The binder covered a largely helical face of the target, a Spo0A C-terminal domain-containing protein from Ruminococcus. Leucines, isoleucines and an alanine formed the nonpolar middle of this surface, bordered by arginines, lysines and asparagines. The 69-residue minibinder lay across it with two helices and an N-terminal loop.

Target sequence: MKKSIEKRTRILLLALGITPNLIGYGYSASAICKLIEQRKARKKVSYCKLYEEVGKEFFSNGNRVERAIRNAIANTLPRNKVLWENILNFKCSGKLTVSEFLSLCAEKLLMSDE

Starting binder: QSEFAGLGGISDDPLRALVAAFRILQRMQERFEKYPGKVTEKDEEMYRRLLKLHLKMLDSIMKAAEKND

The predicted pose of the binder on its target:
């Protein structure tokens, strides 16, 4: 379960065009995996605490984690709106917050898990 | 060395095909936005076909990753 989730998360990011050369790739993969675990445990999510937990893993901090993920979205989504809408099953209104992105990815992976 | 570190147990060929399809879709979208008056119905159909292929490849690779765990 845990290793399959990590692999499937990384595959999803590749399909969205977020690749390993982006700083936000590793942060996104960790954040999404942690979010999935929290949702499986039926925990209420604090995104601020989520970013800080990822920051600790990468010897960084929550503000830098959130910013790197935001940059990955900003560099990728505008040129790939239709692709992201089809992969993540949502209607893109032109911008997407970091928390919305992580939630959509986690939901996608949880649906295939159930 | 593998550009897909952390994805051990999954062949690189399907992962390369997934990324390649993404790059083609992105280049098509960029061309359509740069030259909107030159986009044909055939261009749009080709985009839809490649998008469907990309989605099918994603699903297939994800299922393979699930079974290898």
């Amino acid at each position: 379960m845990k290793k399959s989730i990590e692999k499937r998360t990384r595959i999803l990011l590749l399909a969205l065009g977020i690749t390993p050369n982006l700083i936000g790739y590793g942060y996104s993969a960790s954040a999404i995996c942690k979010l999935i675990e929290q949702r499986k445990a039926r925990k209420k999510v604090s995104y601020c605490k989520l970013y800080e937990e990822v920051g600790k893993e990468f010897f960084s901090n929550g503000n830098r984690v959130e910013r790197a993920i935001r940059n990955a979205i900003a560099n990728t989504l505008p040129r790939n709106k239709v692709l992201w809408e089809n992969i993540l099953n949502f209607k893109c209104s032109g911008k997407l917050t970091v928390s919305e992105f992580l939630s959509l990815c986690a939901e996608k992976l949880l649906m295939s898990d159930e | 060395q593998s550009e897909f570190a952390g994805l051990g147990g999954i062949s690189d060929d399907p992962l390369r095909a997934l990324v390649a399809a993404f790059r083609i879709l992105q280049r098509m979208q960029e061309r359509f936005e740069k030259y909107p008056g030159k986009v044909t119905e055939k261009d749009e159909e080709m985009y839809r076909r490649l998008l469907k292929l990309h989605l099918k490849m994603l699903d297939s690779i994800m299922k393979a990753a699930e079974k290898n765990d």

All structures and binding outcomes here came from prediction, and none was measured experimentally.

At the start, the binder's second helix placed L58 and M62 against target I11 and L12, with binder L51 and L55 further along near target N86. The first helix presented F22, Q26 and E30 to the region around target G17, R79 and N80. The starting design served as the current lead, against which the first step was compared.

## Step 1: S2P and Q29Y

With S2P and Q29Y, the modelled interface improved. Binder Q29, in the first helix, had only grazed target R79, whereas tyrosine rested against both R79 and V82. An aromatic ring can cover a valine and the long stem of an arginine, which makes it the likelier contributor, although it was not tested alone. Binder position 2 had no stable contact either way, and binder L7 lost touch with target R10. Both mutations were carried forward into the current lead.

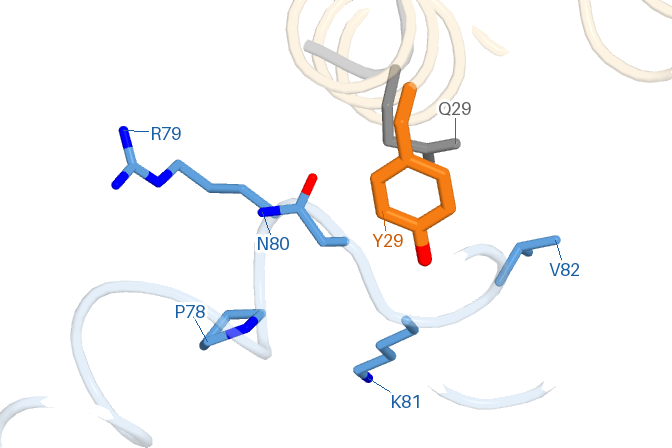
Q29Y beside target R79, K81 and V82, with the old side chain in gray, the new one in orange and target residues in blue. The close-ups each come from a single predicted structure, whose polar contacts are dashed; the text follows the consensus of the predictions, so the two can differ.

## Step 2: L55K and E66R

L55K and E66R left the modelled interface about the same. In the second helix, lysine gave up the leucine's contacts with target N86 and I87 and sat near the like charge of target K108. Arginine at binder position 66 traded an unfavorable neighbor, target D113, for another, R8, while hydrogen bonding to the backbone of target S112. Binder L25 also gained contact with target L83. Gains and losses may have cancelled, and neither mutation was kept.

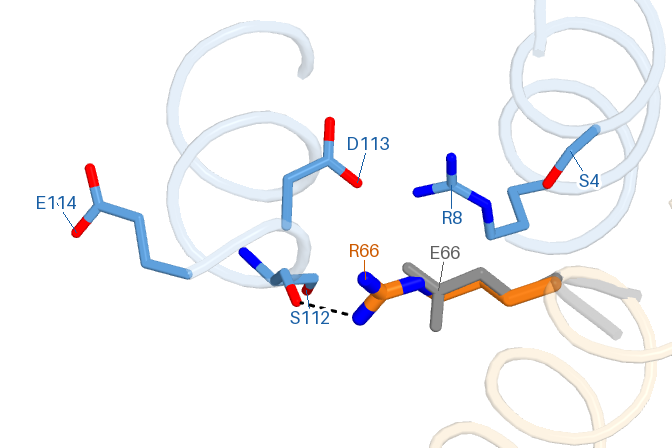
E66R among target R8, S112 and D113.

## Step 3: L25I and L51N

The modelled interface deteriorated when L25I was paired with L51N. Isoleucine in the first helix made fuller contact with target L83. In the second helix, however, asparagine replaced the leucine's packing against target L83 and N86 with a hydrogen bond to N86, and binder Y29 lost target V82. A polar bond plausibly repaid too little of the lost nonpolar cover, though the two mutations were not separated. Both were dropped.

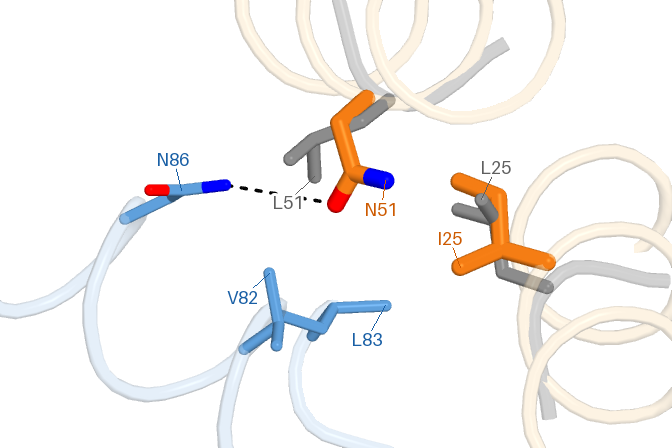
L51N and L25I near target V82, L83 and N86.

## Step 4: F4M and A5Y

F4M and A5Y, both in the N-terminal loop, made no appreciable difference to the modelled interface. Methionine lost the phenylalanine's contact with target L14 and merely brushed P20. The new tyrosine, where alanine had made no lasting contact, covered target L14 and P20 and formed a backbone hydrogen bond with target Y25. One aromatic ring seems to have stood in for another, and the current lead was retained.

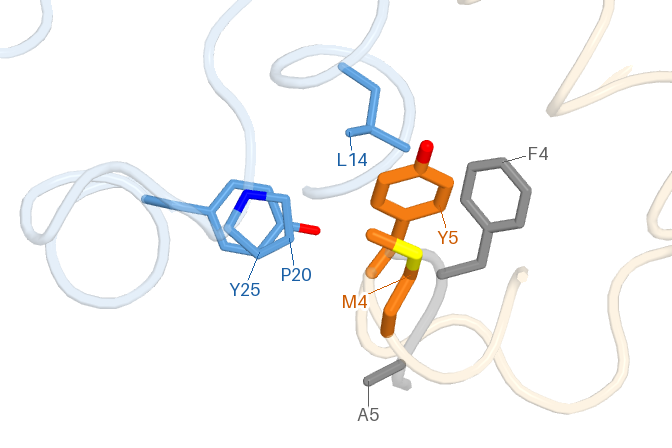
A5Y and F4M next to target L14, P20 and Y25.

## Step 5: A5R and E66D

After A5R and E66D, the modelled interface was essentially unchanged. The loop arginine only skimmed target R10. Aspartate at binder position 66 added a salt bridge to target R8 and a hydrogen bond to S4, but remained close to the acidic D113. Polar bonds at an interface edge compete with water, which may be why they brought no net gain. The pair was set aside.

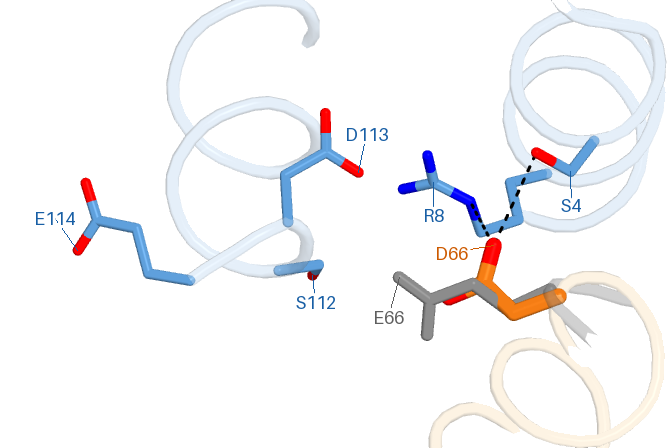
E66D with target S4, R8 and D113.

## Step 6: F4W and F22M

Combining F4W with F22M neither improved the modelled interface nor made it deteriorate. Tryptophan made only glancing contact with target L14. Binder F22 had touched target L16, G17, N80 and L83, and methionine kept only G17. Meanwhile the loop's contacts shifted, with binder E3 reaching target T19 and P20 and binder L7 exchanging target I11 for R10. The ring at position 22 appeared dispensable in this setting, but neither mutation was adopted.

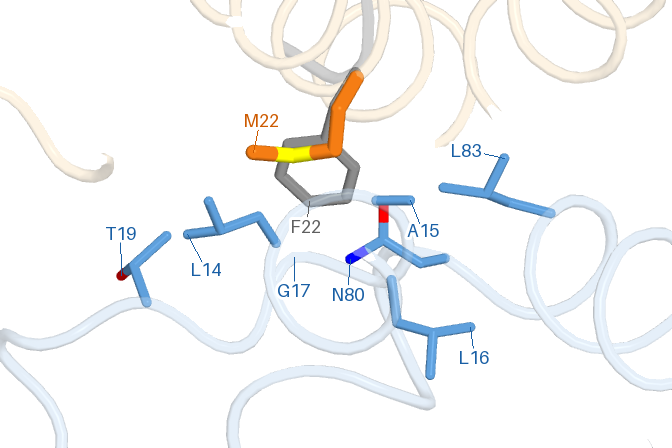
F22M facing target L16, G17, N80 and L83.

## Step 7: Q26S and E30M

The modelled interface held level with Q26S and E30M, both in the first helix. Serine kept the hydrogen bond to target N80 but lost the glutamine's packing against R79 and N80. Methionine still lay along target R79, without the glutamate's salt bridge, suggesting that this charge pair contributed little. The current lead stayed as it was.

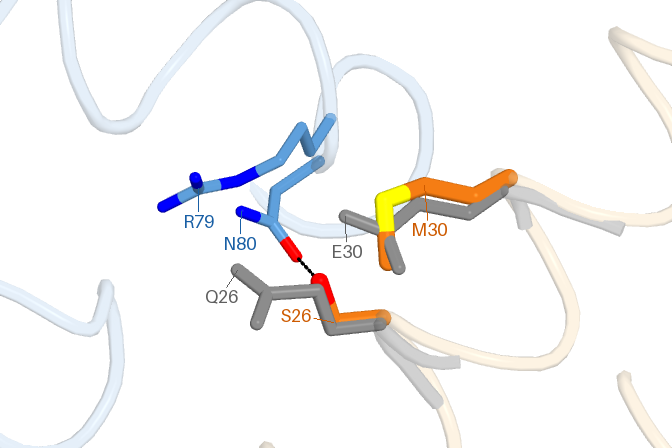
Q26S and E30M beside target R79 and N80.

## Step 8: M62R and A65T

M62R together with A65T caused the modelled interface to deteriorate. Binder M62 had reached target R8, I11, L12 and L109. Arginine touched only R8 and S112, and binder L58 lost target I87 as well. Threonine at binder position 65 leaned on target K7 and R8, which alanine had just brushed. Uncovering the nonpolar patch while bringing a positive charge beside R8 may have been costly, though the threonine could share the responsibility. Both were discarded.

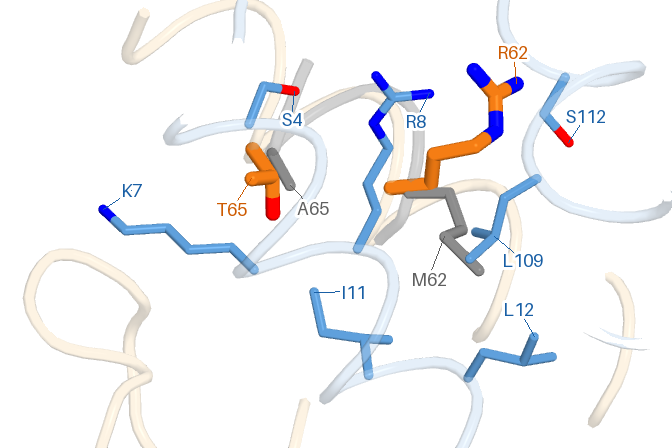
M62R and A65T near target K7, R8, I11, L12, L109 and S112.

## Step 9: F22Y and M62L

F22Y and M62L gave a modelled interface on a par with the current lead. Tyrosine preserved the phenylalanine's contacts, while target N80 exchanged binder Q26 for Y29 and a hydrogen bond from Y47. Leucine at position 62 still met target R8 and I11 but no longer L12 or L109. These conservative swaps seem to have mainly redistributed contacts, and were not kept.

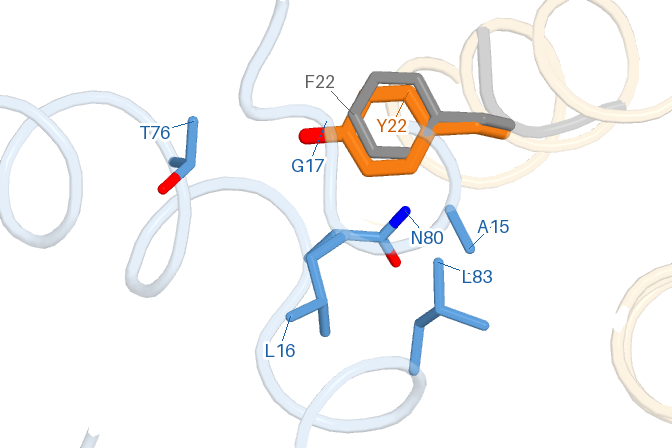
F22Y against target L16, G17, N80 and L83.

## Step 10: E3M and F22Q

Introducing E3M and F22Q improved the modelled interface. Binder E3 had hardly reached target P20, but methionine settled against L14, T19 and P20, a mostly nonpolar patch suited to a flexible, uncharged side chain. Glutamine at binder position 22 kept target L16 and G17, gave up L83 and formed a hydrogen bond with N80, a natural pairing of two amides. Either change could have helped, and neither was tested alone. Both joined S2P and Q29Y in the current lead.

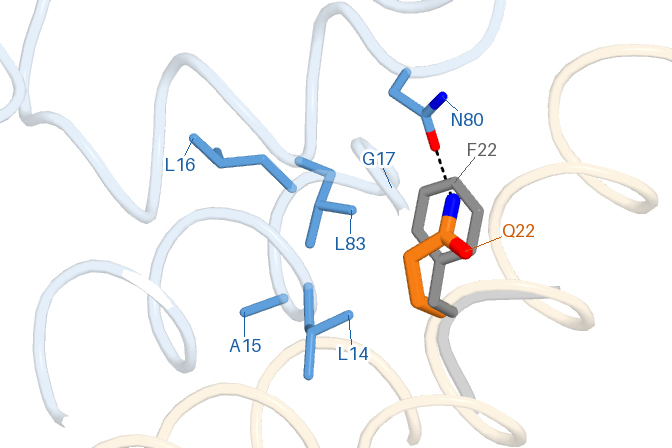
F22Q beside target L16, G17, N80 and L83.

## Step 11: M62F and E66R

Against the updated lead, M62F and E66R produced no real change in the modelled interface. Phenylalanine kept the methionine's contacts and added target S112. Arginine again bonded to the S112 backbone while sitting near the like charge of target R8. Binder A65 gained target R8, but binder M3 lost target T19 and binder L58 lost target I87. The ring apparently fitted without a net benefit, so the pair was left out.

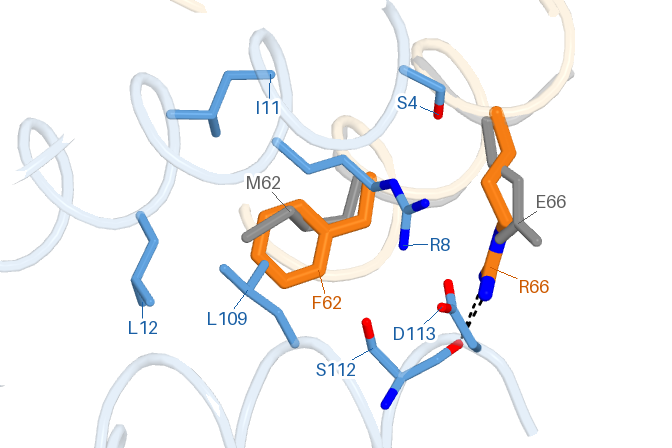
M62F and E66R among target R8, I11, L12, L109 and S112.

## Step 12: Y47F and M62F

Y47F with M62F kept the modelled interface roughly where it was. Binder position 47, in the second helix, still touched target V82 without its hydroxyl, implying that the ring sufficed. F62 again covered the methionine's patch plus target S112. Binder E30 lost its salt bridge to target R79, and binder M3 lost target T19. Neither mutation was carried forward.

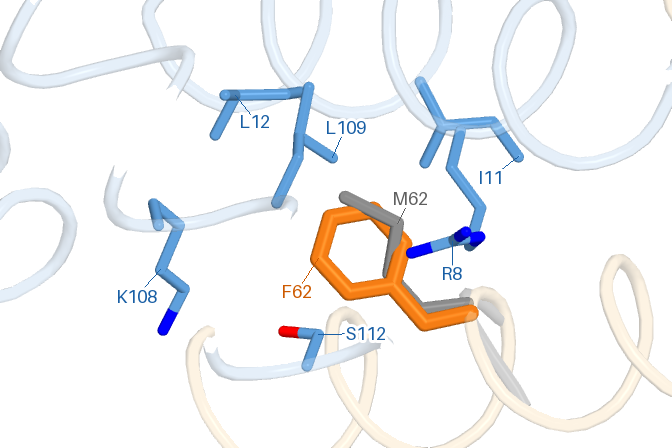
M62F over target R8, I11, L12, L109 and S112.

## Step 13: V19P and L55E

With V19P and L55E, the modelled interface deteriorated. Proline removed a faint contact with target L14, and the binder's loop also lost ground: M3 and F4 both left L14, and M3 left target T19. Glutamate at position 55 lost target I87 and scarcely reached N86. Lysine there had also shed those contacts without an overall penalty, so suspicion falls on the proline, which can distort a helix, or on the negative charge. Both mutations were dropped.

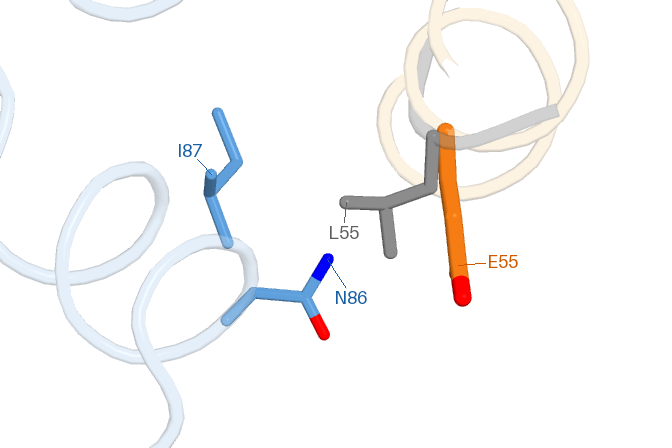
L55E next to target N86 and I87.

## Step 14: S11D and M62F

No meaningful shift in the modelled interface followed S11D and M62F. Binder position 11, in the loop, made no persistent target contact as either serine or aspartate. Phenylalanine again added only target S112 to the methionine's contacts, suggesting that extra bulk at position 62 offered little. The current lead stood.

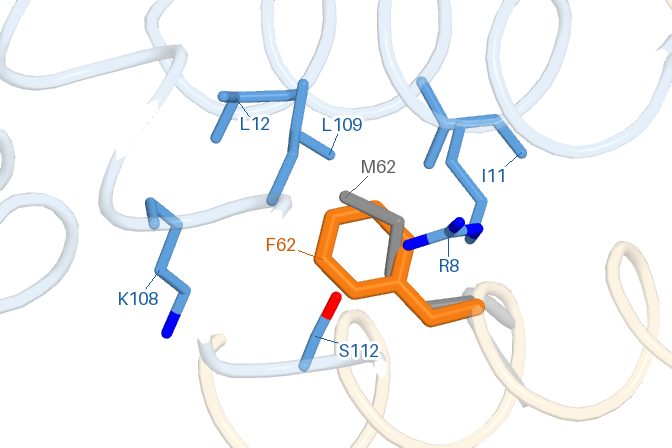
M62F with target R8, I11, L12, L109 and S112.

## Step 15: Q26A and M62F

The modelled interface came out about even with Q26A and M62F. Alanine still touched target R79 but lost both the packing and the hydrogen bond to N80, perhaps tolerably because binder Q22 offered N80 another partner. F62 matched the methionine's contacts, while binder L58 lost target I11. The pair was not retained.

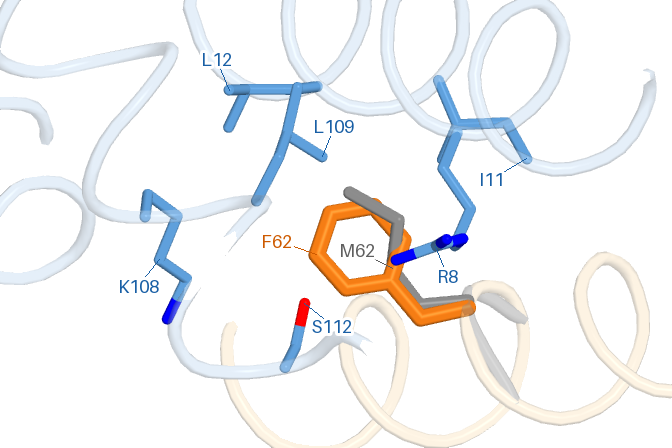
M62F beside target R8, I11, L12 and L109.

## Step 16: L58I and M62D

L58I and M62D left the modelled interface much as before. Isoleucine kept target A15 and I87 but lost I11 and L12. Aspartate gave up target I11, L12 and L109 and formed a salt bridge with R8. Binder M3 also lost target L14, and binder L55 lost target N86. The contrast with M62R suggests that charge mattered beside R8, but the contacts do not fully explain why so much lost packing was tolerated. Neither mutation was kept.

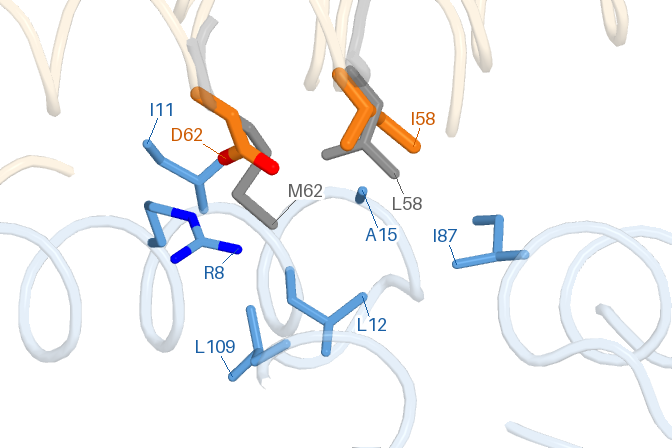
M62D and L58I near target R8, I11, L12, A15 and I87.

## Step 17: P14G and M62F

Pairing P14G with M62F had no clear effect on the modelled interface. Binder position 14, in the first helix, had no lasting target contact before or after. F62 reproduced the methionine's contacts, while binder M3 lost target T19 and binder L58 lost target I11. These small losses apparently mattered little, and the current lead was unchanged.

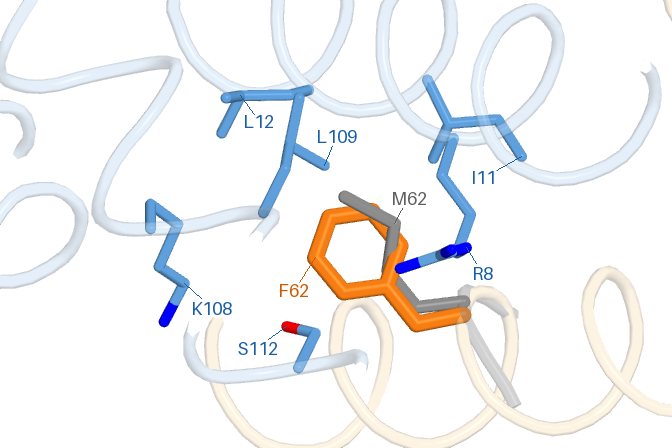
M62F against target R8, I11, L12 and L109.

## Step 18: H54A and D69T

Under H54A and D69T, the modelled interface stayed comparable. Binder H54 had hydrogen bonded to the backbone of target A15 and touched A15 and L83, all of which alanine lost. At the binder's C-terminus, threonine stayed against target K3 and S4 but without the aspartate's hydrogen bonds. The contacts do not explain why these losses went unpenalized. Both mutations were set aside.

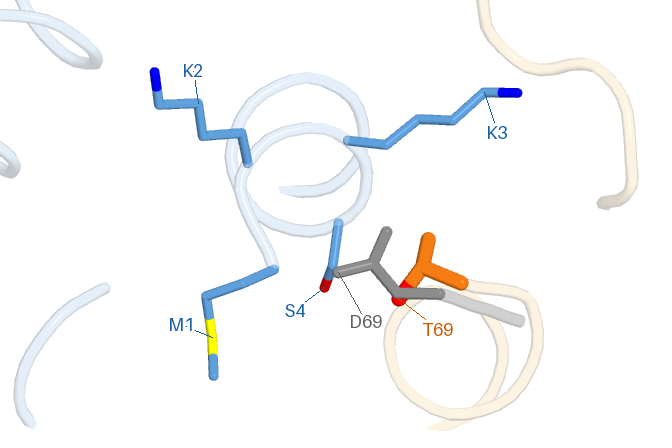
D69T next to target K3 and S4.

## Step 19: Q26S and E30M

Q26S and E30M, now tried with binder Q22 in place, again left the modelled interface about the same. Serine lost target N80 and instead hydrogen bonded to R79 while remaining against it. Methionine kept contact with target R79 without a salt bridge. This edge seemed to accept several chemistries, and the pair was not adopted.

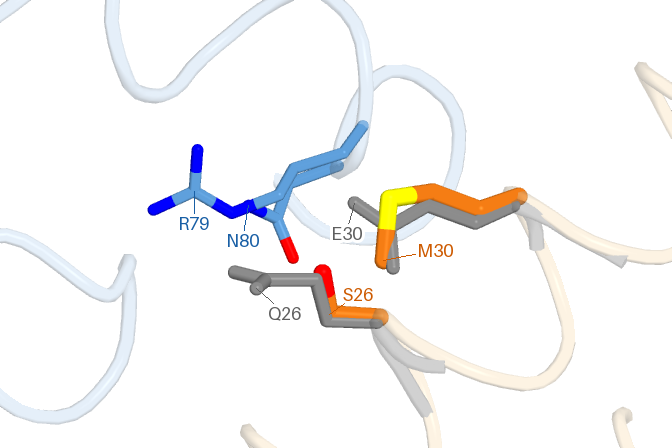
Q26S and E30M with target R79 and N80.

## The resulting design

The best design overall was the one from step 10, carrying S2P, E3M, F22Q and Q29Y. Its modelled interface improved on the starting design's and was predicted with confidence.

Final binder: QPMFAGLGGISDDPLRALVAAQRILQRMYERFEKYPGKVTEKDEEMYRRLLKLHLKMLDSIMKAAEKND

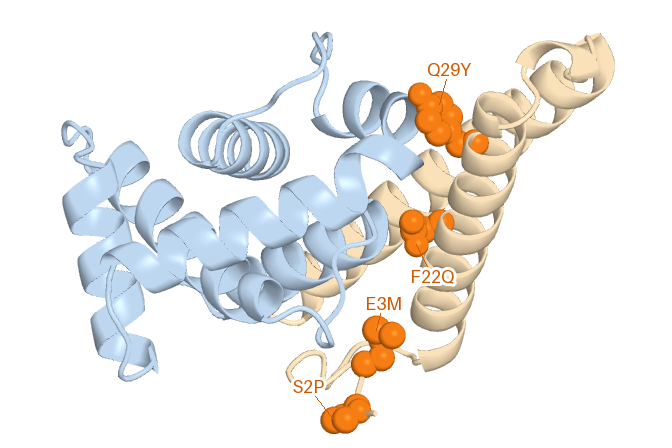
The whole final complex, with the target in pale blue, the binder in pale orange and side chains that differ from the start as orange spheres.

## What this target wants from a binder

The predictions favored broad nonpolar cover with added contact at the margins. In the best design, binder L58, I61 and M62 covered the patch around target I11, binder L18 and H54 met target A15, and binder L51 and L55 lay across target L83, N86 and I87. Toward the edges, the favored design had methionine at position 3 against target L14, T19 and P20, an amide at 22 bonding to target N80, and an aromatic ring at 29 over target R79 and V82. These arrived in pairs of mutations, so their individual shares remain inferred.

Binder positions 26, 30 and 66 accepted varied side chains, and adding or removing salt bridges there made little predicted difference. Position 62 tolerated leucine, phenylalanine and even aspartate, each alongside another mutation, without a gain.

The predictions argued against arginine at binder position 62 beside target R8, a small polar residue in place of binder L51, and proline at 19 combined with glutamate at 55. Because each came from a double mutant, the partners A65T and L25I also deserve caution.